Target, a CMP/dCMP-type deaminase domain-containing protein from Mesangiospermae: MEEVNVVQTKNGTVSVASAFAGHKEAIQQRDHKFLRIAVEEAYKGVDCEDGGPFGAIIVCNDEIVARCHNMVLRNTDPTAHAEVTVIRKACEKLNQIELSDCEIYASCEPCPMCFGAIHLSRVKVGNALLFLRFSIYLYLLLMLKEFH

Starting minibinder, 94 residues: QKKMTADELIDRLRELIREEAEEEGVDGIVPSPDFLRADINFGAAYFKDPIKALEQRGSHYAGVPDAPEVMEQMRTNPKVVEAYDRALDRLAAD

Predicted structure:
């Protein structure tokens, strides 16, 4: 038996289940859009041999102000992770040392160094990155605990 | 050395999230075991094929009743995010 709730909207009446599904999709669409772009940057970095498959972007006011991938190989710099690189690019572009009105999206969980850079720059971790970090970390912890 | 099942890891994480939420003084939601199982499956999919996993992320949580509320809390309440982050860090330290 399916329970249906109805909500009055500007364009008429829709079921609560239908309205809820539409709201959920709209929220996920924004987060997935930015996270997908970060993943596409990761692919570009591997394709041009700049570094490992890691990408990141910084978004301010729903606009991408910087995007980059891992540059470890190209720059011969073991700290040139996508997150550190994109923070530097965003700060330079905006002529700011704080990114408190911005969000960062990355294709993979930031390492402790990258989280330090995120903290220092005050950039917000986007919801999709939070879920990515949470999901990856939880899975990795399961794999580590299962093997010991 | 100790070996943990997914259910034991999930139970421990939920306990740590509850503790961190109480310390922050937030009425944060503790994700259900079904949410965390779905999340682990997403993580496994991500390591196989990250682009495909991200394209299909929503499908991993389909039919999980608390998923919309958990995601909303993480988006709108910084203290919930902080509690989850600390719980993960504590779980990793165990």
């Amino acid at each position: 038996m399916e329970e249906v709730n109805v909500v009055q909207t500007k364009n008429g009446t829709v079921s609560v289940a239908s309205a809820f599904a539409g709201h959920k999709e709209a929220i996920q669409q924004r987060d997935h859009k930015f996270l997908r772009i970060a993943v596409e940057e990761a692919y570009k970095g591997v394709d041009c041999e700049d570094g490992g498959p890691f990408g990141a972007i910084i978004v301010c006011n729903d606009e991408i102000v910087a995007r980059c991938h891992n540059m470890v190989l190209r720059n011969t710099d073991p700290t040139a992770h996508a997150e550190v690189t994109v923070i530097r690019k965003a700060c330079e572009k905006l002529n700011q040392i704080e990114l408190s009105d911005c969000e960062i999206y990355a294709s993979c969980e930031p390492c402790p160094m990258c989280f330090g850079a995120i903290h220092l720059s005050r950039v917000k971790v986007g919801n999709a990155l939070l879920f990515l970090r949470f999901s990856i970390y939880l899975y990795l912890l399961l794999m580590l605990k299962e093997f010991h | 050395q100790k070996k943990m099942t997914a259910d034991e890891l999930i139970d421990r994480l939920r306990e740590l999230i509850r503790e961190e939420a109480e310390e922050e003084g937030v009425d944060g939601i503790v994700p259900s075991p079904d949410f965390l199982r779905a999340d682990i499956n997403f993580g496994a999919a991500y390591f196989k094929d990250p682009i495909k996993a991200l394209e299909q992320r929503g499908s991993h949580y389909a039919g999980v009743p608390d998923a919309p509320e958990v995601m909303e809390q993480m988006r709108t309440n910084p203290k919930v995010v902080e509690a989850y982050d600390r719980a993960l860090d504590r779980l990793a330290a165990d």

The site was mostly helical. One target stretch presented His32, Leu35, Arg36, Val39 and Tyr43; another, from Asn127 to Glu146, was rich in leucines and aromatic residues. All structures and changes in binding here were predicted, not measured. Each design was made from the incumbent, the best design so far, and compared with it. Substitutions always refer to the binder.

The Met4→His + Met71→Gly design was set against the starting sequence, and its predicted binding was worse. Met4 had lain against target Lys145, sharing a backbone hydrogen bond, and Met71 against target Phe131. The variant could not be placed reliably, but glycine has no side chain to cover Phe131, a plausible cost.

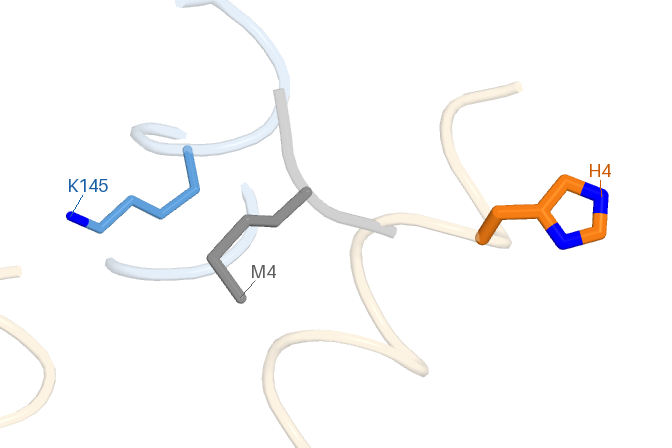
Met4→His overlaid on the earlier pose beside target Lys145, with the old side chain gray, the new one orange and the target blue. Only one of the repeated predictions is pictured each time, with dashes for its possible hydrogen bonds; a bond that most other predictions lack is treated as absent in the text.

With Glu55→Met + Leu88→Glu, predicted affinity was lost. Glu55 had formed a salt bridge with target Arg36, while Leu88 had rested on target Phe134 and Tyr137. The new arrangement was uncertain; removing a charge pair and putting a carboxylate among aromatic rings could each have hurt.

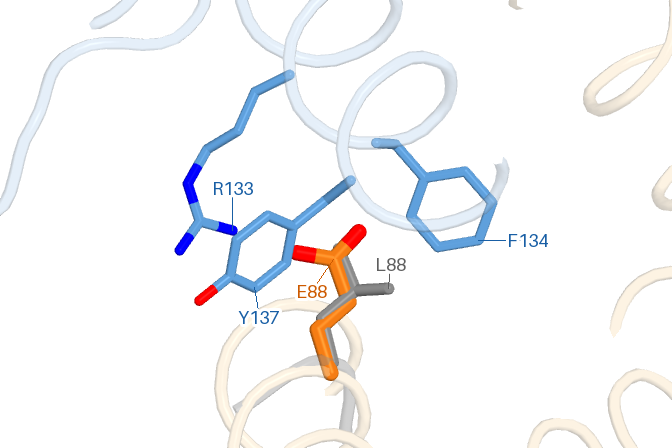
Leu88→Glu overlaid on the earlier pose, with target Arg133, Phe134 and Tyr137.

After Phe42→Gln + Tyr46→Asn, binding was expected to decrease. Phe42 had contacted target Leu132 and Ser135, and Tyr46 had met target Leu132 and Ile136 while hydrogen bonding to the Ser107 backbone. No dependable structure emerged, but smaller polar side chains probably covered this greasy patch poorly.

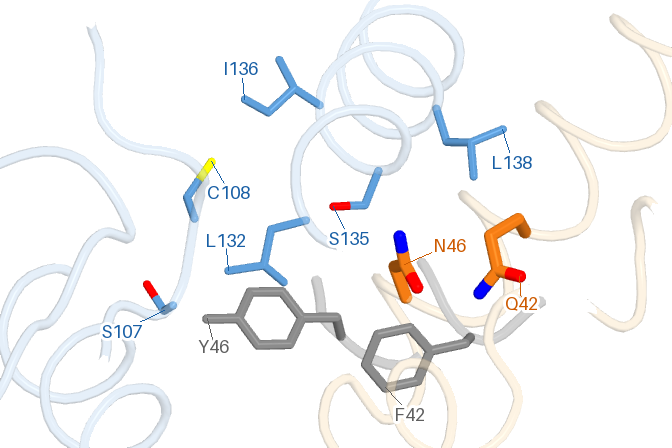
Phe42→Gln + Tyr46→Asn near target Ser107, Leu132, Ser135 and Ile136.

The Gly43→Tyr + Tyr46→Val design was judged worse in modelled binding. Gly43 had only grazed target Ser135 and Tyr139. The variant's placement was unresolved, so crowding by the new tyrosine remained a guess; valine, however, could not supply Tyr46's side-chain hydrogen bond.

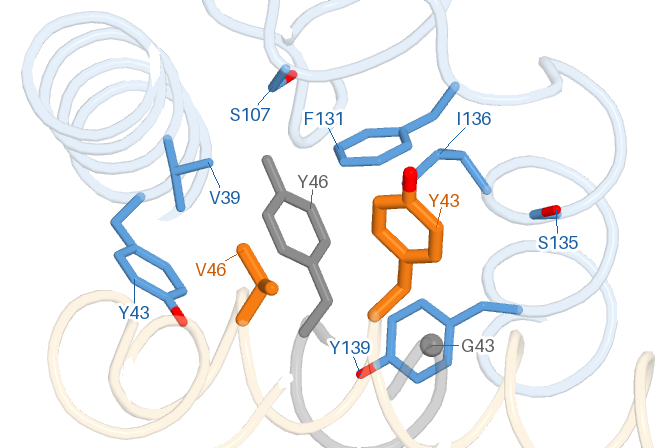
Gly43→Tyr + Tyr46→Val near target Ser107, Ser135, Ile136 and Tyr139.

As a result of Leu54→Ile + Val81→Ile, predicted affinity was essentially neither gained nor lost, and the starting design remained the incumbent. Leu54 had touched target Leu35 and Val39, and Val81 target Leu130. Both positions stayed aliphatic, which may explain the tolerance, although the new contacts could not be established.

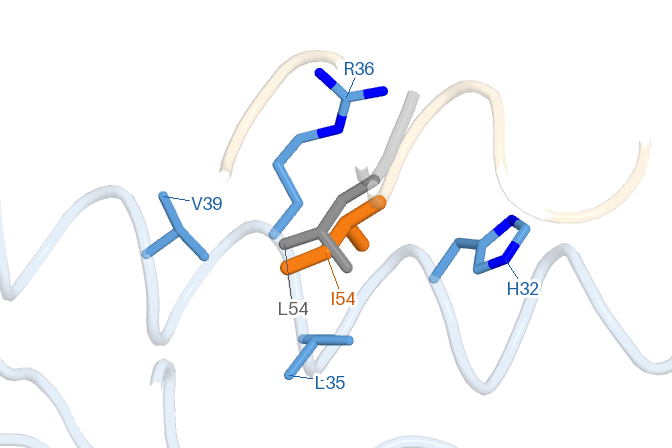
Leu54→Ile overlaid on the earlier pose, with target His32, Leu35, Arg36 and Val39.

With Phe47→Met + Arg57→Glu, binding was expected to increase, and this design became the incumbent. Arg57 had leaned on target His32 and Phe131 and hydrogen bonded to Ser135 and the Phe131 backbone. Glu57 instead bonded to target Gln28 and His32, both plausible donors for a carboxylate. Met47 kept target Tyr139 but gave up Phe47's contacts with Ile136 and Leu140. The new polar pairing may have outweighed the lost packing, though neither substitution was tested alone.

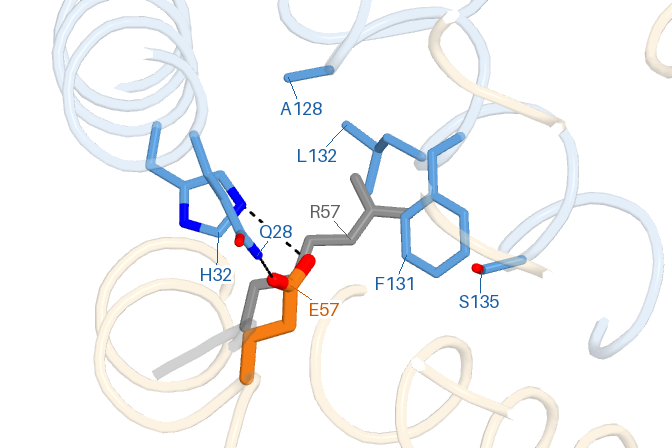
Arg57→Glu among target Gln28, His32, Phe131 and Ser135.

The Asp39→Ser + Met71→Tyr design was predicted to bind better, and both substitutions were carried forward. Where Met71 had reached only target Phe131, Tyr71 also met Gln28, Asn127 and Ala128. It hydrogen bonded to target Asp31 and the Ala128 backbone, and through its own backbone to Asn127. Ser39 stayed against target Phe134 and Ser135 without aspartate's hydrogen bond to the latter. A ring with a polar tip, bridging both target stretches, seemed the likelier source of the gain.

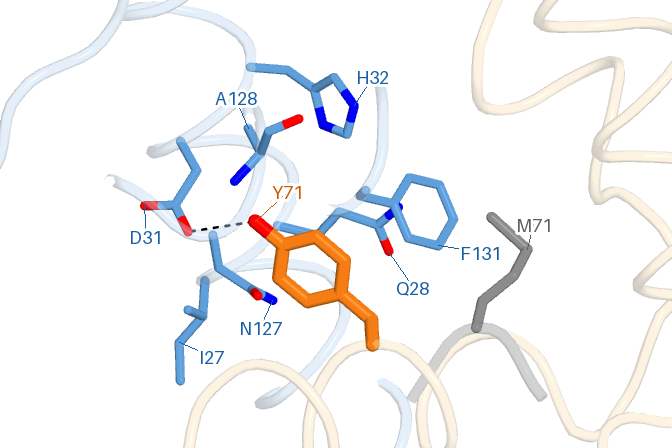
Met71→Tyr among target Gln28, Asp31, Asn127, Ala128 and Phe131.

Through Gln1→Gly + Ile51→Leu, predicted affinity was gained, giving a new incumbent. Position 1 had no lasting contact before or after. Leu51 retained isoleucine's contacts with target Arg36 and Val39 and added Glu40 and Tyr43, suggesting that a side chain branching farther from the backbone fitted this helix face better.

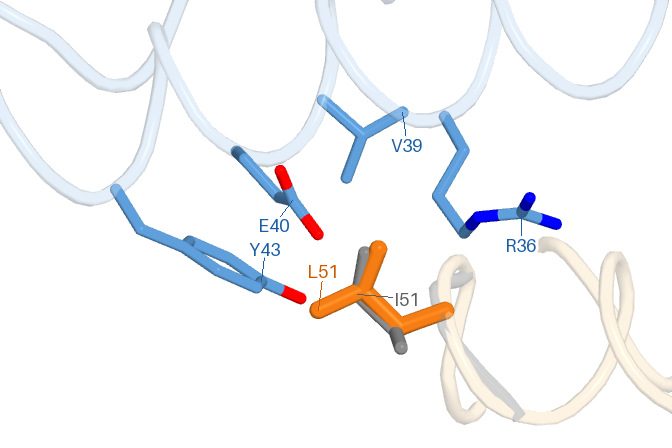
Ile51→Leu beside target Arg36, Val39, Glu40 and Tyr43.

Once Glu57→Asp + Glu72→Val was introduced, binding was expected to fall sharply. Glu57 had hydrogen bonded to target Gln28 and touched His32, while Glu72 had lain against target Lys24. The variant had no trustworthy placement. Aspartate may have been too short to reach Gln28, and valine removed a negative charge near the lysine.

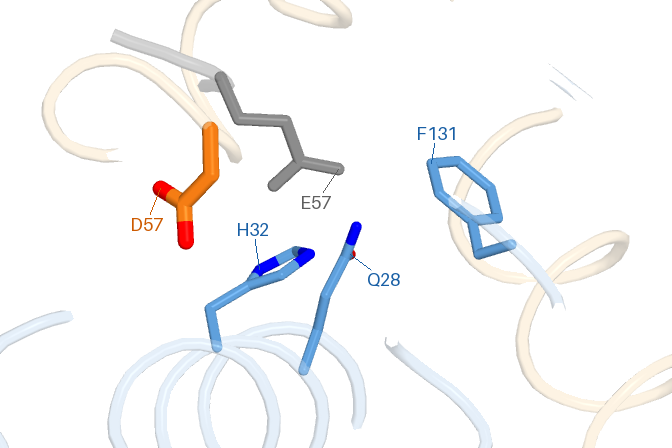
Glu57→Asp overlaid on the earlier pose, with target Gln28, His32 and Phe131.

The Met47→Phe + Tyr71→Met design restored two starting residues, and its computed binding was far worse. Met47 had contacted target Ile136 and Tyr139. The new geometry was uncertain, but methionine could not reproduce Tyr71's side-chain hydrogen bonds to target Asp31 and Ala128, a likely part of the loss.

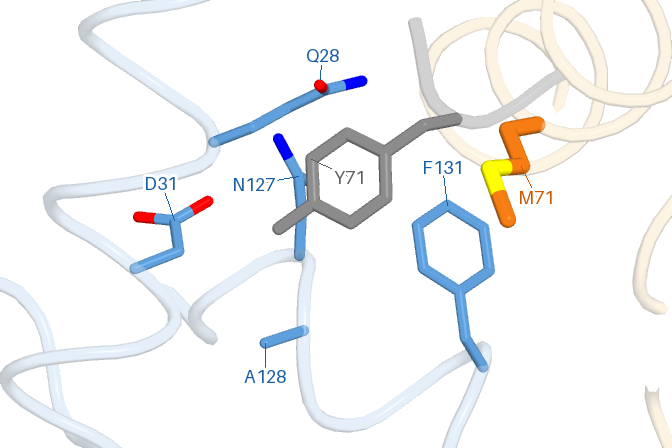
Tyr71→Met among target Gln28, Asp31, Asn127, Ala128 and Phe131.

As a result of Glu55→Asp + Gly58→Pro, predicted affinity rose, and the pair was kept. In the incumbent, Glu55 no longer had a stable partner; Asp55 formed a salt bridge with target Arg36, although binder Leu51 lost target Glu40. Position 58 made no persistent contact either way. The charge pair offered one explanation, but proline might also have helped by restricting the backbone.

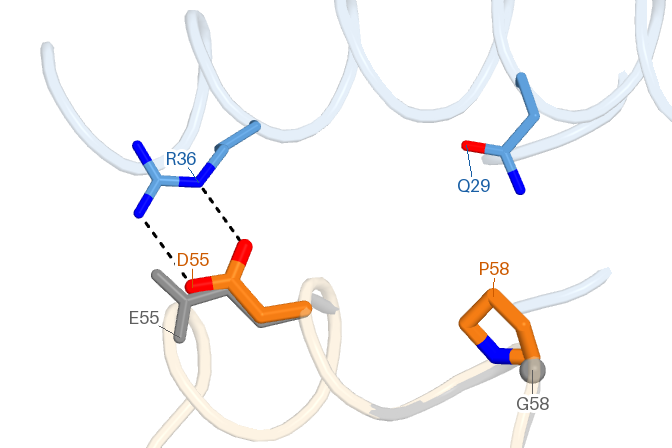
Glu55→Asp + Gly58→Pro with target Gln29 and Arg36.

With Pro50→Ile + Leu54→Met, binding was expected to decrease greatly. Pro50 had touched target Val39, and Leu54 had nestled among target His32, Leu35, Arg36 and Val39. No reliable structure showed why it fell. The longer methionine may have fitted poorly, or losing proline may have altered the binder's third helix.

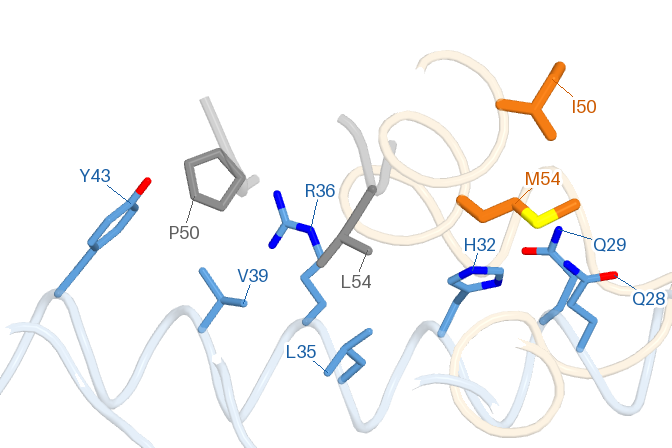
Pro50→Ile + Leu54→Met overlaid on the earlier pose, with target His32, Leu35, Arg36 and Val39.

The Phe42→Leu + Leu54→Lys design was judged far worse in predicted binding. Phe42 had covered target Leu132, and lysine brought a positive charge to a largely nonpolar seat beside target Arg36. Repulsion and lost packing were reasonable suspects, though the complex could not be modelled with confidence.

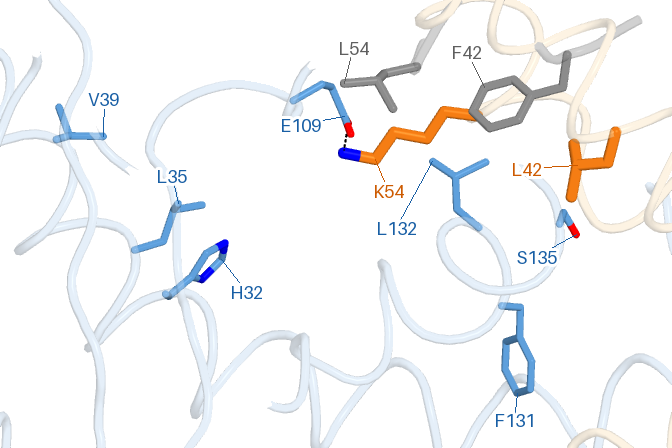
Phe42→Leu + Leu54→Lys near target His32, Leu35, Val39 and Leu132.

Following Ser39→Asn + Tyr71→Gln, much predicted affinity was lost. Asn39 added a hydrogen bond to target Ser135, but Gln71 kept only the contact with target Phe131 and none of tyrosine's hydrogen bonds. Binder Glu69 and Glu72 also let go of target Lys24. Polarity alone apparently could not replace the ring's reach and surface.

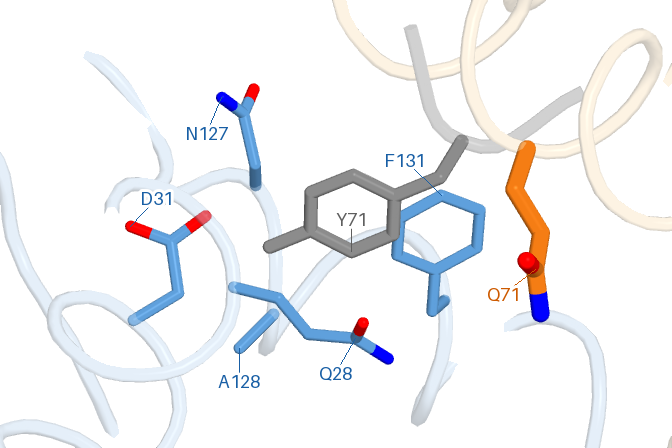
Tyr71→Gln among target Gln28, Asp31, Asn127, Ala128 and Phe131.

After Gly1→Leu + Tyr61→Val, binding was expected to drop steeply. Leu1 settled against target Leu144 and His148, where glycine had only brushed the latter. Val61, however, scarcely reached target Phe131, on which Tyr61 had rested, and binder Tyr71 lost its hydrogen bond to target Asp31. Extra packing at the terminus seemingly could not offset a disturbance around Phe131.

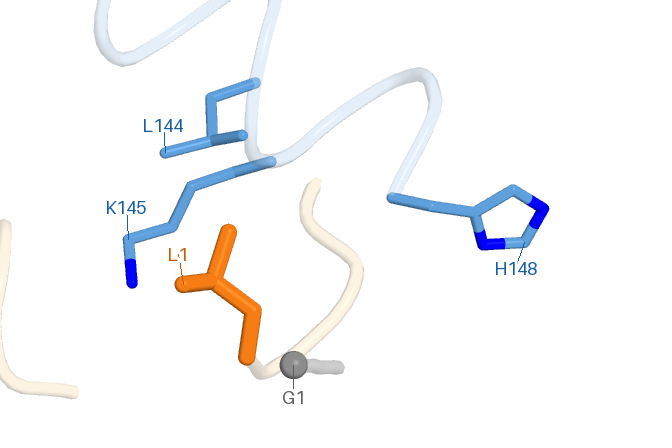
Gly1→Leu beside target Leu144, Lys145 and His148.

The Leu36→Tyr + Tyr61→Leu design was compared with the incumbent, and its modelled binding was worse. Position 36 still met target Phe134 and Leu138, and position 61 still met target Phe131, so the direct contacts did not explain the result. Losses elsewhere may have mattered, including binder Tyr71 against target Ala128 and binder Met74 against target Phe131.

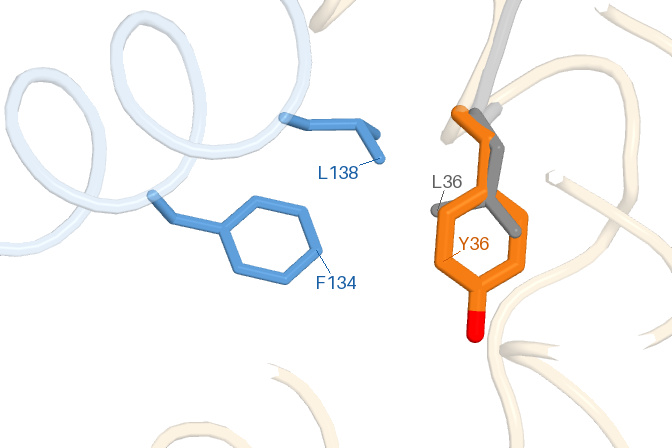
Leu36→Tyr beside target Phe134 and Leu138.

With Ser39→Asp + Leu51→Val, predicted affinity fell by a wide margin. Asp39 regained the hydrogen bond to target Ser135, while Val51 kept target Tyr43 but lost Arg36 and Val39. Valine was probably too short, and burying a charge beside target Phe134 may have cost more than the bond returned.

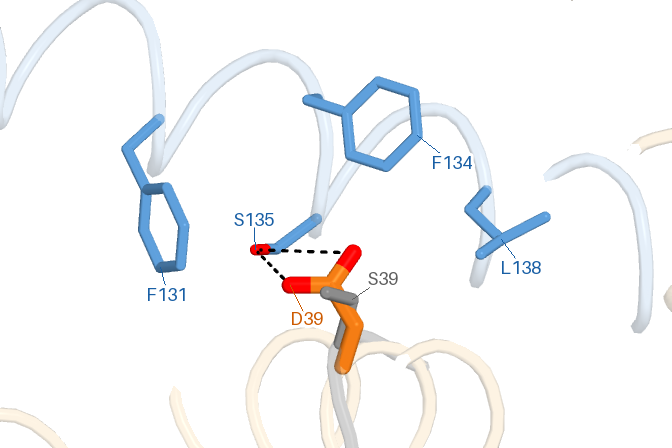
Ser39→Asp among target Phe131, Phe134, Ser135 and Leu138.

Once Lys3→Tyr + Gly43→Tyr was introduced, binding was expected to decrease greatly. Position 3 traded target Glu146 for Phe147. Tyr43 pressed against target Leu132, Ser135, Ile136 and Tyr139, a surface glycine had hardly reached, but binder Ser39 lost target Ser135 and binder Phe42 lost target Leu132. The ring may have displaced its neighbours, consistent with the earlier design carrying Tyr43.

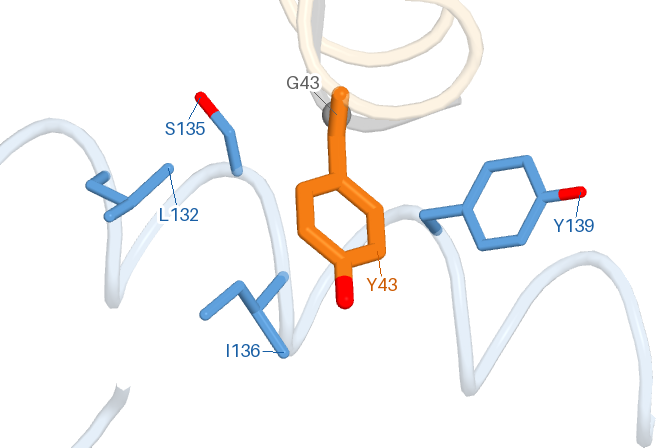
Gly43→Tyr among target Leu132, Ser135, Ile136 and Tyr139.

The best design overall carried Gln1→Gly + Asp39→Ser + Phe47→Met + Ile51→Leu + Glu55→Asp + Arg57→Glu + Gly58→Pro + Met71→Tyr. It was predicted to bind far better than the start, with a confidently modelled interface.

Final sequence: GKKMTADELIDRLRELIREEAEEEGVDGIVPSPDFLRASINFGAAYMKDPLKALDQEPSHYAGVPDAPEVYEQMRTNPKVVEAYDRALDRLAAD

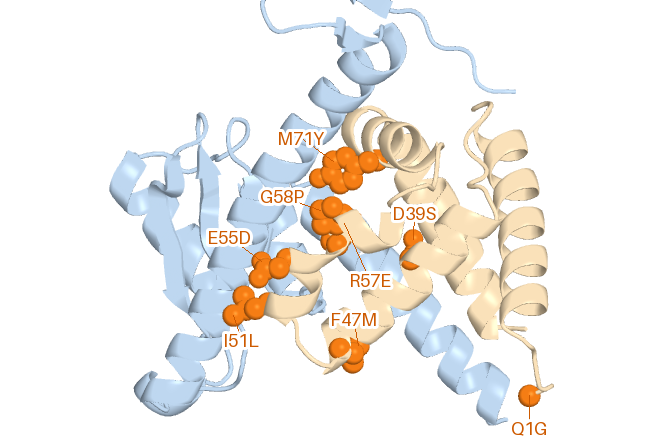
The whole final complex, with the target pale blue, the binder pale orange and side chains that differ from the start as orange spheres.

The predictions favored a broad hydrophobic face with polar groups of the right reach. Binder Leu36, Ile40 and Leu88 covered the target's Phe134 and Leu138 patch, Phe42 and Tyr46 covered target Leu132, and Met47 met target Tyr139. Around target Phe131, the preferred designs had tyrosine at binder positions 61 and 71, the latter also bonding to target Asp31 and Ala128. Along the other target stretch they had leucines at binder positions 51 and 54, Asp55 opposite target Arg36, and Glu57 beside target His32. Binder positions 39 and 43 were best left small, as serine and glycine.

Because substitutions came in pairs, each preference remained an inference. The predictions argued against bulk at binder position 43, shorter side chains at 51 or 57, charge at 39, 54 or 88, and removal of the rings at 42, 46, 61 or 71. They also disfavored gaining a new contact at the expense of established ones nearby.